# Designing a nanobody against the PH domain of phospholipase C gamma-1

The target is the PH domain of human 1-phosphatidylinositol 4,5-bisphosphate phosphodiesterase gamma-1.

Target sequence: RSLEVGTVMTLFYSKKSQRPERKTFQVKLETRQITWSRGADKIEGAIDIREIKEIRPGKTSRDFDRYQEDPAFRPDQSHCFVILYGMEFRLKTLSLQATSEDEVNMWIKGLTWLME

Starting nanobody, numbered sequentially rather than by an antibody scheme: EVQLVESGGGLVQPGGSLTLSCAASGSILSNYSTAWYRQAPGKKRELVAGILSPTSTLYMDSVKGRFTISRDNAKNSVYLQMNSLRAEDTAVYYCAAPNIEGLRVVRYWGQGTLVTVSS

This is the structural model for those sequences.
């Protein structure tokens, strides 16, 4: 689906105490941001696309590694990707599980355009 | 991997129209999310428009309503129809096609085609 309309994906948090949760992720072209929310209402977080340093297809992050022994949170590598963003001295990760390889491809390719 | 060749650039008067083509070889372009960029002298390259999927297109505000991106799968090509051209549209136009190859994101670029809008 379109990046602007939104895609429901599972967020694997950086903090050990937060279990993965489903969120709606959208691209906001006007502000060049990725935003996410629970449902259609309140935006819970955002990152500036211009701060993205790298996009990794697959499950290559500590956020995913934390759940490698948990059958409930072992998604297929083809359904996952990781966004690295932030300042050079402290990069952060946004680790995402989509419902299909097509959704992953759409997000990676679209973000790659917008990162220029 | 894919090779991209742009064509259709040229000199056109303000208010005129021009159609750019991006032809692909070496791979089927419909498997890619193809976009057009442009670079004016002394400026950074900027996104203009893109086809993300068969049902999803993207236009930057500076070209909305004037430019239309489309795909012809039979010709393995993507087009940029440019109407109501202005002097500020003068630039080298590039097509690009990002792809996921293994665990890496790669991006293929054409050589560019020059569009000059001048009286």
């Amino acid at each position: 689906r379109s990046l602007e309309v939104g895609t429901v994906m599972t967020l694997f948090y950086s903090k050990k105490s937060q279990r993965p949760e489903r969120k709606t992720f959208q691209v906001k072209l006007e502000t060049r941001q990725i935003t996410w929310s629970r449902g259609a209402d309140k935006i819970e977080g955002a990152i500036d696309i211009r701060e993205i340093k790298e996009i990794r297809p697959g499950k290559t992050s500590r956020d995913f590694d934390r759940y490698q022994e948990d059958p409930a949170f072992r998604p297929d590598q083809s359904h996952c990707f990781v966004i690295l963003y932030g300042m050079e001295f402290r990069l952060k990760t946004l680790s995402l599980q989509a419902t299909s390889e097509d959704e992953v491809n759409m997000w990676i390719k679209g973000l790659t355009w917008l990162m220029e | 991997e894919v090779q991209l060749v742009e064509s259709g650039g040229g000199l056109v008067q303000p208010g005129g129209s021009l159609t750019l083509s991006c032809a692909a070889s070496g791979s089927i372009l419909s498997n890619y999310s193809t976009a057009w960029y442009r670079q004016a002298p002394g400026k950074k390259r900027e996104l203009v428009a893109g086809i993300l999927s068969p049902t999803s297109t993207l236009y930057m505000d500076s070209v909305k309503g004037r430019f239309t991106i489309s795909r012809d799968n039979a010709k393995n090509s993507v087009y940029l129809q440019m109407n109501s051209l202005r002097a500020e549209d003068t630039a080298v136009y590039y097509c690009a096609a990002p792809n996921i190859e293994g665990l890496r994101v790669v991006r293929y670029w054409g050589q560019g085609t020059l569009v000059t809008v001048s009286s």

All structures here, and the effect of every swap, come from computer prediction rather than measurement.

## Candidate 1: L58I

Q: The binder's L58, in CDR2, rests against target L29 and W113. What happens when it becomes isoleucine?

A: Predicted binding is essentially unchanged, so the baseline stays. I58 keeps target L29 but loses W113, while other contacts come and go nearby. The gains and losses may simply cancel.

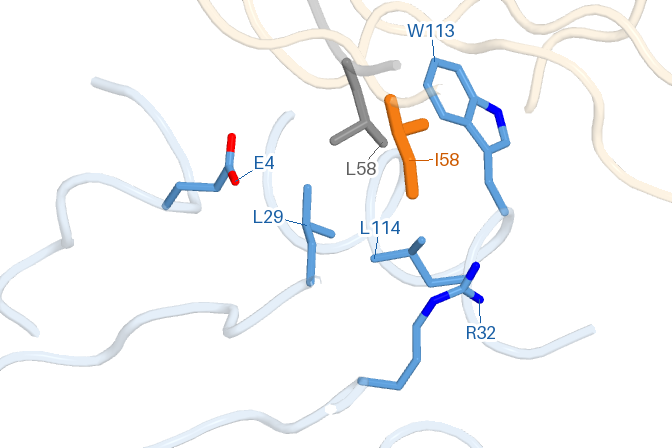
L58I, with the old side chain in gray, the new one in orange, and target residues including L29, W113 and L114 in blue. These views use one predicted model apiece and draw its polar contacts as dashes; the description keeps to bonds found in a majority of the models.

## Candidate 2: S56Y

Q: S56, also in CDR2, only grazes target S2. What does a tyrosine do here?

A: The swap is expected to enhance affinity, and it joins the baseline. Y56 lies against target R1 and L3. Its ring probably spans a gap to the target's N-terminal loop that serine is too short to cross.

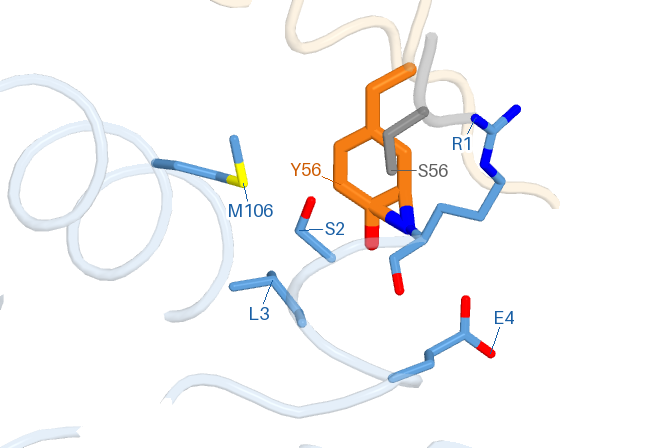
S56Y beside target R1, S2, L3 and M106.

## Candidate 3: L52I + P98L

Q: L52 in CDR2 contacts target K109 and W113, while P98 in CDR3 contacts both of those and T112. How do isoleucine at 52 and leucine at 98 compare?

A: This candidate is predicted to bind far better and becomes the baseline. I52 shifts to target M106, and L98 keeps proline's partners. Elsewhere, binder S33 gains a hydrogen bond to target W113, and binder L58 and M60 reach target L114. The pair may seat the nanobody more snugly along this helix, though neither swap can be credited alone.

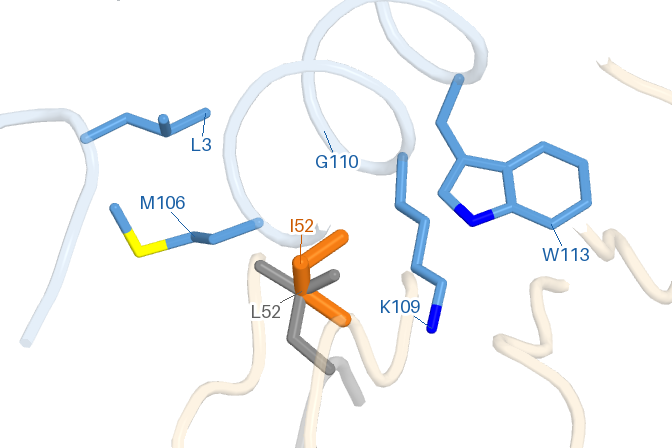
L52I with target M106, K109, G110 and W113.

## Candidate 4: S33V + A97S

Q: S33 in CDR1 sits against target K109 and W113, hydrogen-bonding to the latter. A97 in CDR3 only brushes that tryptophan. What if they become valine and serine, respectively?

A: The predicted effect is strongly negative, and both swaps are dropped. The binder can no longer be placed reliably on the target. Valine's branched shape and lack of a hydroxyl are plausible causes, but A97S could also contribute.

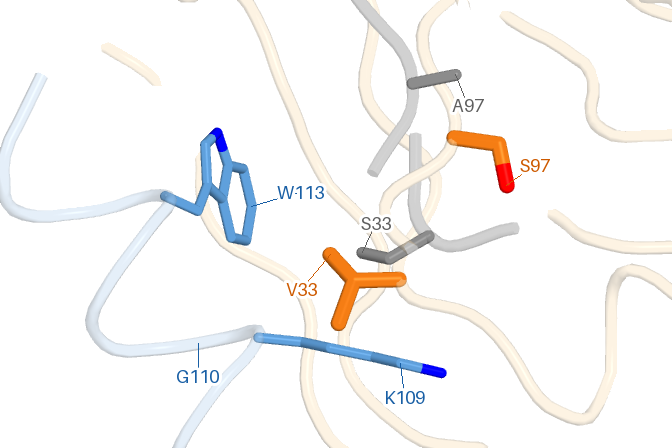
S33V + A97S near target K109, G110 and W113.

## Candidate 5: V105I

Q: V105 in CDR3 touches target P57, I108 and T112. Does isoleucine's extra carbon matter?

A: A little: the candidate is predicted to bind slightly better and is the new baseline. I105 keeps target P57 and I108 and trades T112 for I55. The longer side chain seems to reach further into this hydrophobic patch.

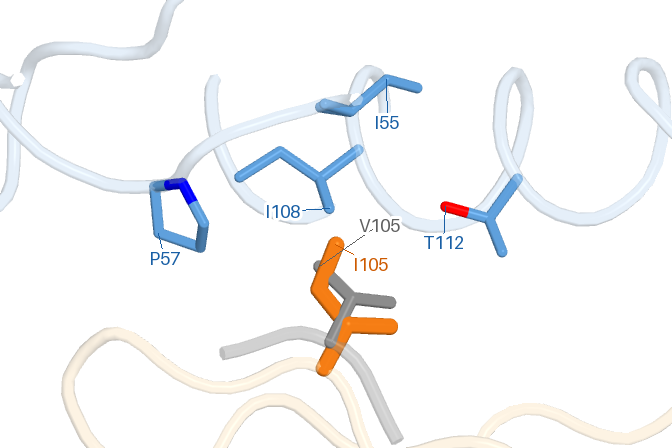
V105I among target I55, P57, I108 and T112.

## Candidate 6: A35Y + I105N

Q: A35 in CDR1 lies against target W113, and binder I105 against target I55, P57 and I108. What comes of tyrosine at 35 and asparagine at 105?

A: Together they are expected to reduce affinity sharply, so the baseline stands. The modelled arrangement is too uncertain to supply new contacts. Tyrosine may crowd the tryptophan, polar asparagine may suit the hydrophobic patch poorly, or both.

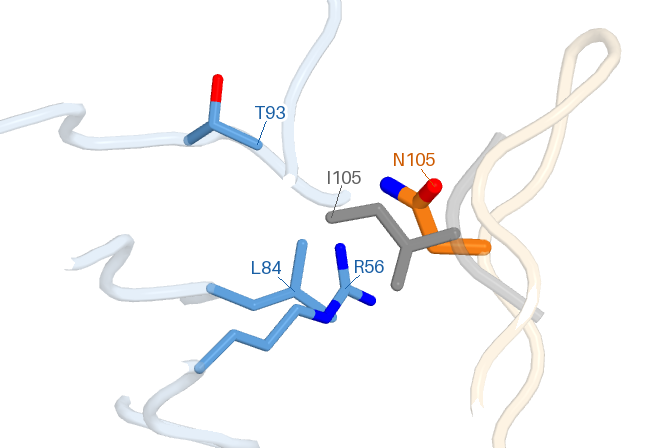
I105N, with the previous binder overlaid on the new pose, near target R56, L84 and T93.

## Candidate 7: S33W

Q: Binder S33 contacts target K109 and hydrogen-bonds to target W113. How does a tryptophan fare in its place?

A: It is predicted to bind far worse and is discarded. No dependable binding geometry emerges. A large indole probably cannot fit where serine sits, nor reproduce its hydrogen bond.

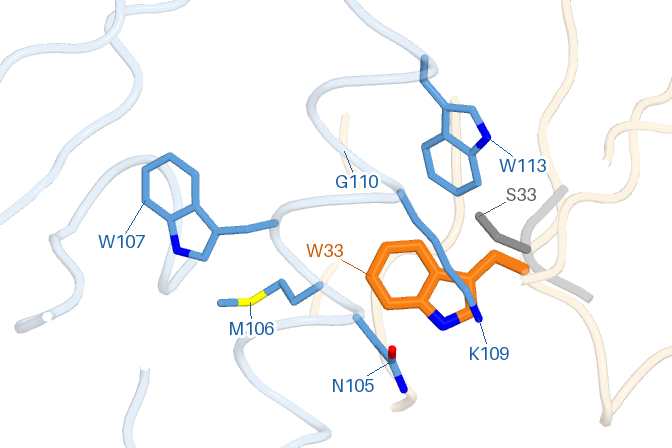
S33W with target M106, K109, G110 and W113.

## Candidate 8: S33Q

Q: Glutamine is polar and flexible. What happens when it takes over S33's spot against target K109 and W113?

A: The predicted effect is again strongly negative, and serine stays. The binder's placement is uncertain here too. Polarity alone appears insufficient: all the replacements tried are larger than serine, suggesting that this site needs a small side chain, perhaps one with a hydroxyl.

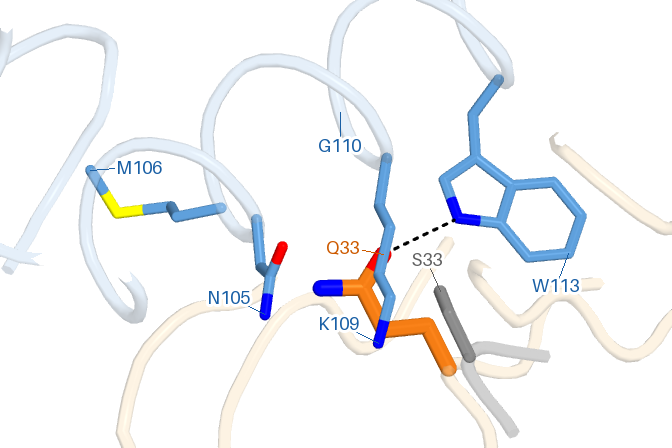
S33Q beside target N105, K109, G110 and W113.

## Candidate 9: A35F

Q: Binder A35 meets target W113 with just a methyl group. What does phenylalanine's ring change?

A: A large reduction in affinity is expected, so alanine remains. F35 still touches target W113, as binder I52 and L58 now do, but binder S33 loses both its packing and its hydrogen bond there. The ring likely pushes the tryptophan away from the serine, which would also fit the result with A35Y + I105N.

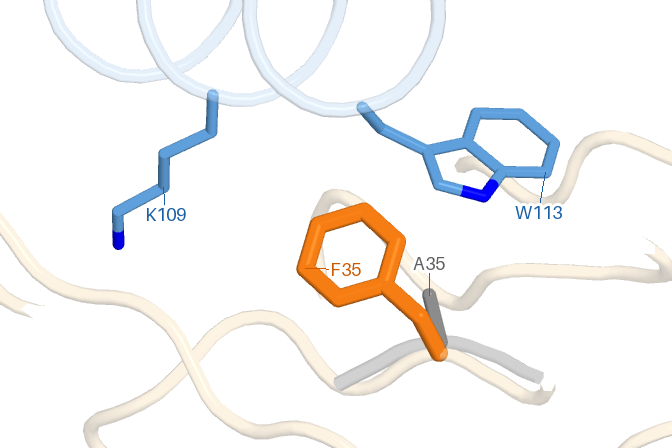
A35F with target K109 and W113.

## Candidate 10: G102M + R107Q

Q: In CDR3, G102 skims target P57, while R107 leans on target T112 and forms a salt bridge with E116. What follows from methionine at 102 and glutamine at 107?

A: The candidate is predicted to bind far worse and is set aside. Its position on the target is unresolved. Neutral glutamine cannot keep the salt bridge, and replacing glycine may restrict the loop's shape, so either swap could be responsible.

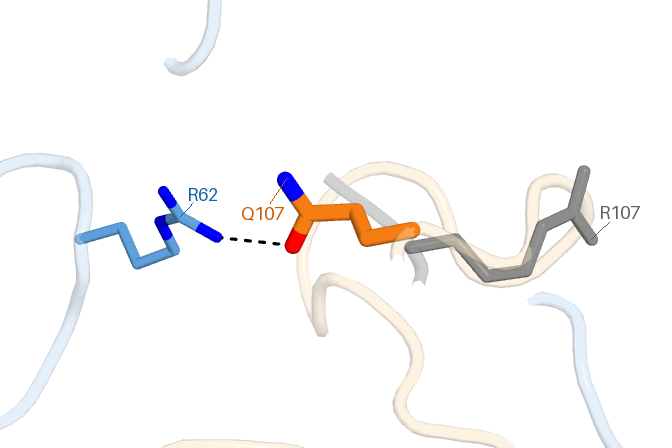
R107Q near target R62, with the previous binder superimposed on the new pose.

## Candidate 11: Y56Q + Y59V

Q: In the baseline, Y56 contacts target S2, L3 and M106 and hydrogen-bonds to the L3 backbone. Its CDR2 neighbour Y59 hardly reaches target L29. What if they become glutamine and valine, respectively?

A: The predicted effect is negative, and neither is kept. Q56 retains target M106 and hydrogen-bonds to the backbone of R1, but no longer lies against S2 or L3. V59 stays peripheral. Losing the broad ring at 56 is a likely cost, although Y59V may share the blame.

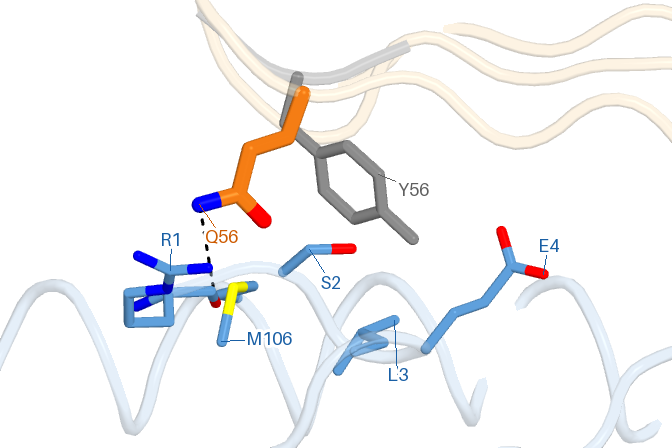
Y56Q among target R1, S2, L3 and M106.

## Candidate 12: T34F + Y56F

Q: T34 in CDR1 makes only glancing contact with target W113. Binder Y56 touches target S2, L3 and M106, with a hydrogen bond to the L3 backbone. How does phenylalanine at both positions do?

A: The pair is expected to reduce affinity, leaving the baseline as it is. F56 touches target R1 and M106 without the hydrogen bond. F34 remains marginal, while neighbouring S33 loses its hold on target W113. The missing hydroxyl or a disturbed CDR1 could each explain the result.

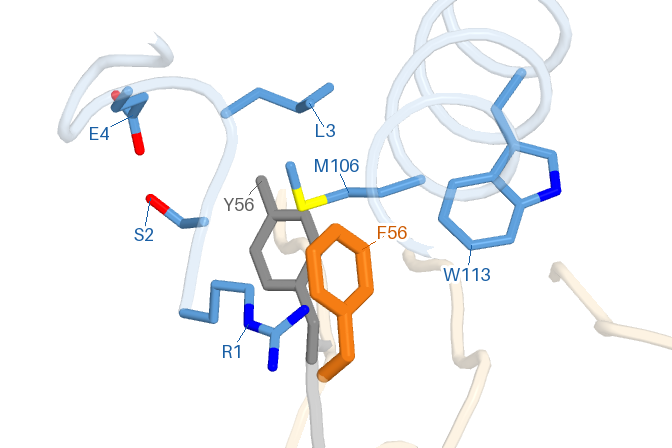
Y56F with target R1, L3, M106 and W113.

## Candidate 13: T34P

Q: Binder T34 scarcely meets target W113. What does proline, with its constrained backbone, do here?

A: The predicted effect is neutral, and threonine is retained. P34 is just as peripheral. Binder I52 trades target G110 for K109, and binder S33 loses its packing against target W113 but keeps the hydrogen bond. That surviving bond may help explain why proline is tolerated.

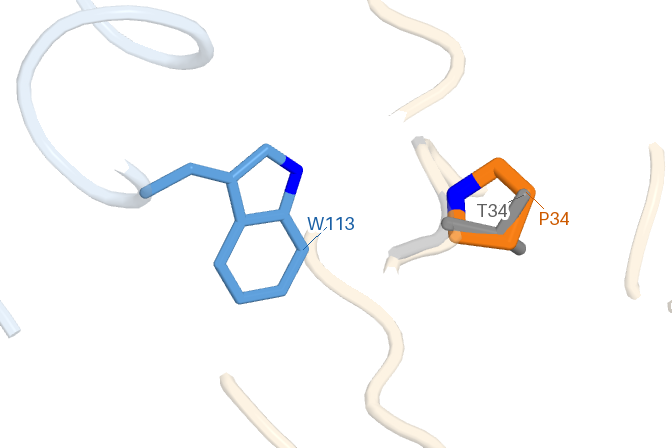
T34P next to target W113.

## Candidate 14: L103G

Q: L103 in CDR3 rests on target P57 and Q77. What happens when glycine removes its side chain?

A: The candidate is predicted to bind about as well as the baseline, which stays. G103 only brushes target P57, and binder I105 loses contact with that proline. Binder Y56 moves its hydrogen bond from the target's L3 backbone to E4. The leucine's contacts apparently add little.

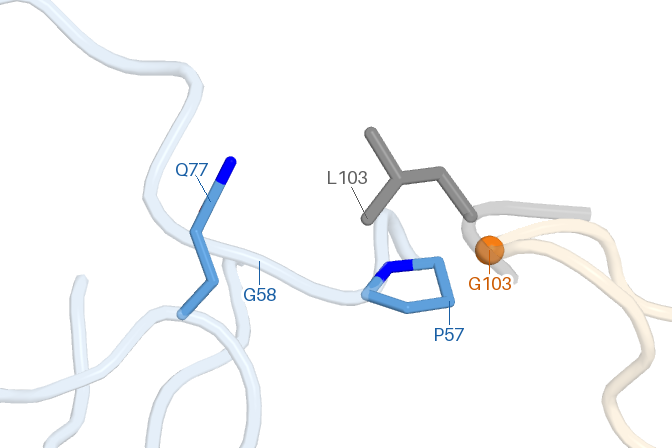
L103G near target P57, G58 and Q77.

## Candidate 15: T34P + Y56N

Q: Binder T34 grazes target W113, while binder Y56 covers target S2, L3 and M106 and bonds to the L3 backbone. What results from proline at 34 with asparagine at 56?

A: Affinity is expected to fall steeply, and the pair is rejected. N56 makes only faint contact with target R1, S2 and M106, and binder S33 hydrogen-bonds to target K109 instead of W113. Since T34P alone is neutral, the short asparagine is the likelier cause, though the swaps may interact.

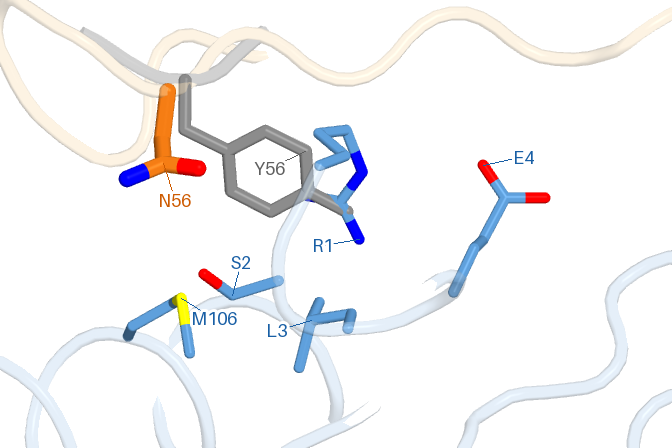
Y56N beside target R1, S2, L3 and M106.

## What this target wants from a binder

The best design carries L52I + S56Y + P98L + V105I and is predicted to bind far better than the starting nanobody, with a confidently modelled interface.

Final sequence: EVQLVESGGGLVQPGGSLTLSCAASGSILSNYSTAWYRQAPGKKRELVAGIISPTYTLYMDSVKGRFTISRDNAKNSVYLQMNSLRAEDTAVYYCAALNIEGLRIVRYWGQGTLVTVSS

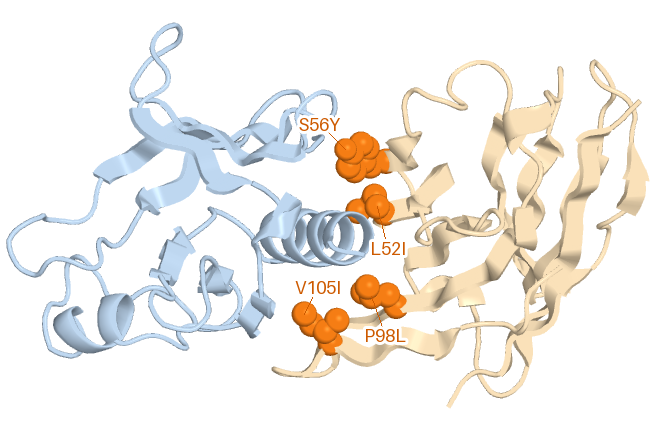
The whole final complex, with the target in pale blue, the binder in pale orange and the side chains of L52I + S56Y + P98L + V105I as orange spheres.

The interface centres on target W113 and its helix. The predictions favor small binder residues beside this tryptophan: a hydrogen-bonding serine at 33 and alanine at 35. Around them they favor hydrophobic side chains, with I52 and L98 supported as a pair, while framework Y37 and L47 also contact the tryptophan.

At binder position 56, the predictions favor tyrosine, which offers both a ring and a hydroxyl to the target's N-terminal loop. At 105, isoleucine has a slight edge over valine against target I55, P57 and I108. Binder R45 and R107 pair with target E116, so their positive charges look worth keeping, though neither is tested alone. L58I, T34P and L103G each make little predicted difference.

The predictions argue against bulk at binder positions 33 and 35. With less certainty, because the swaps come in pairs, they also disfavor replacing Y56, making 105 polar, or combining G102M with R107Q.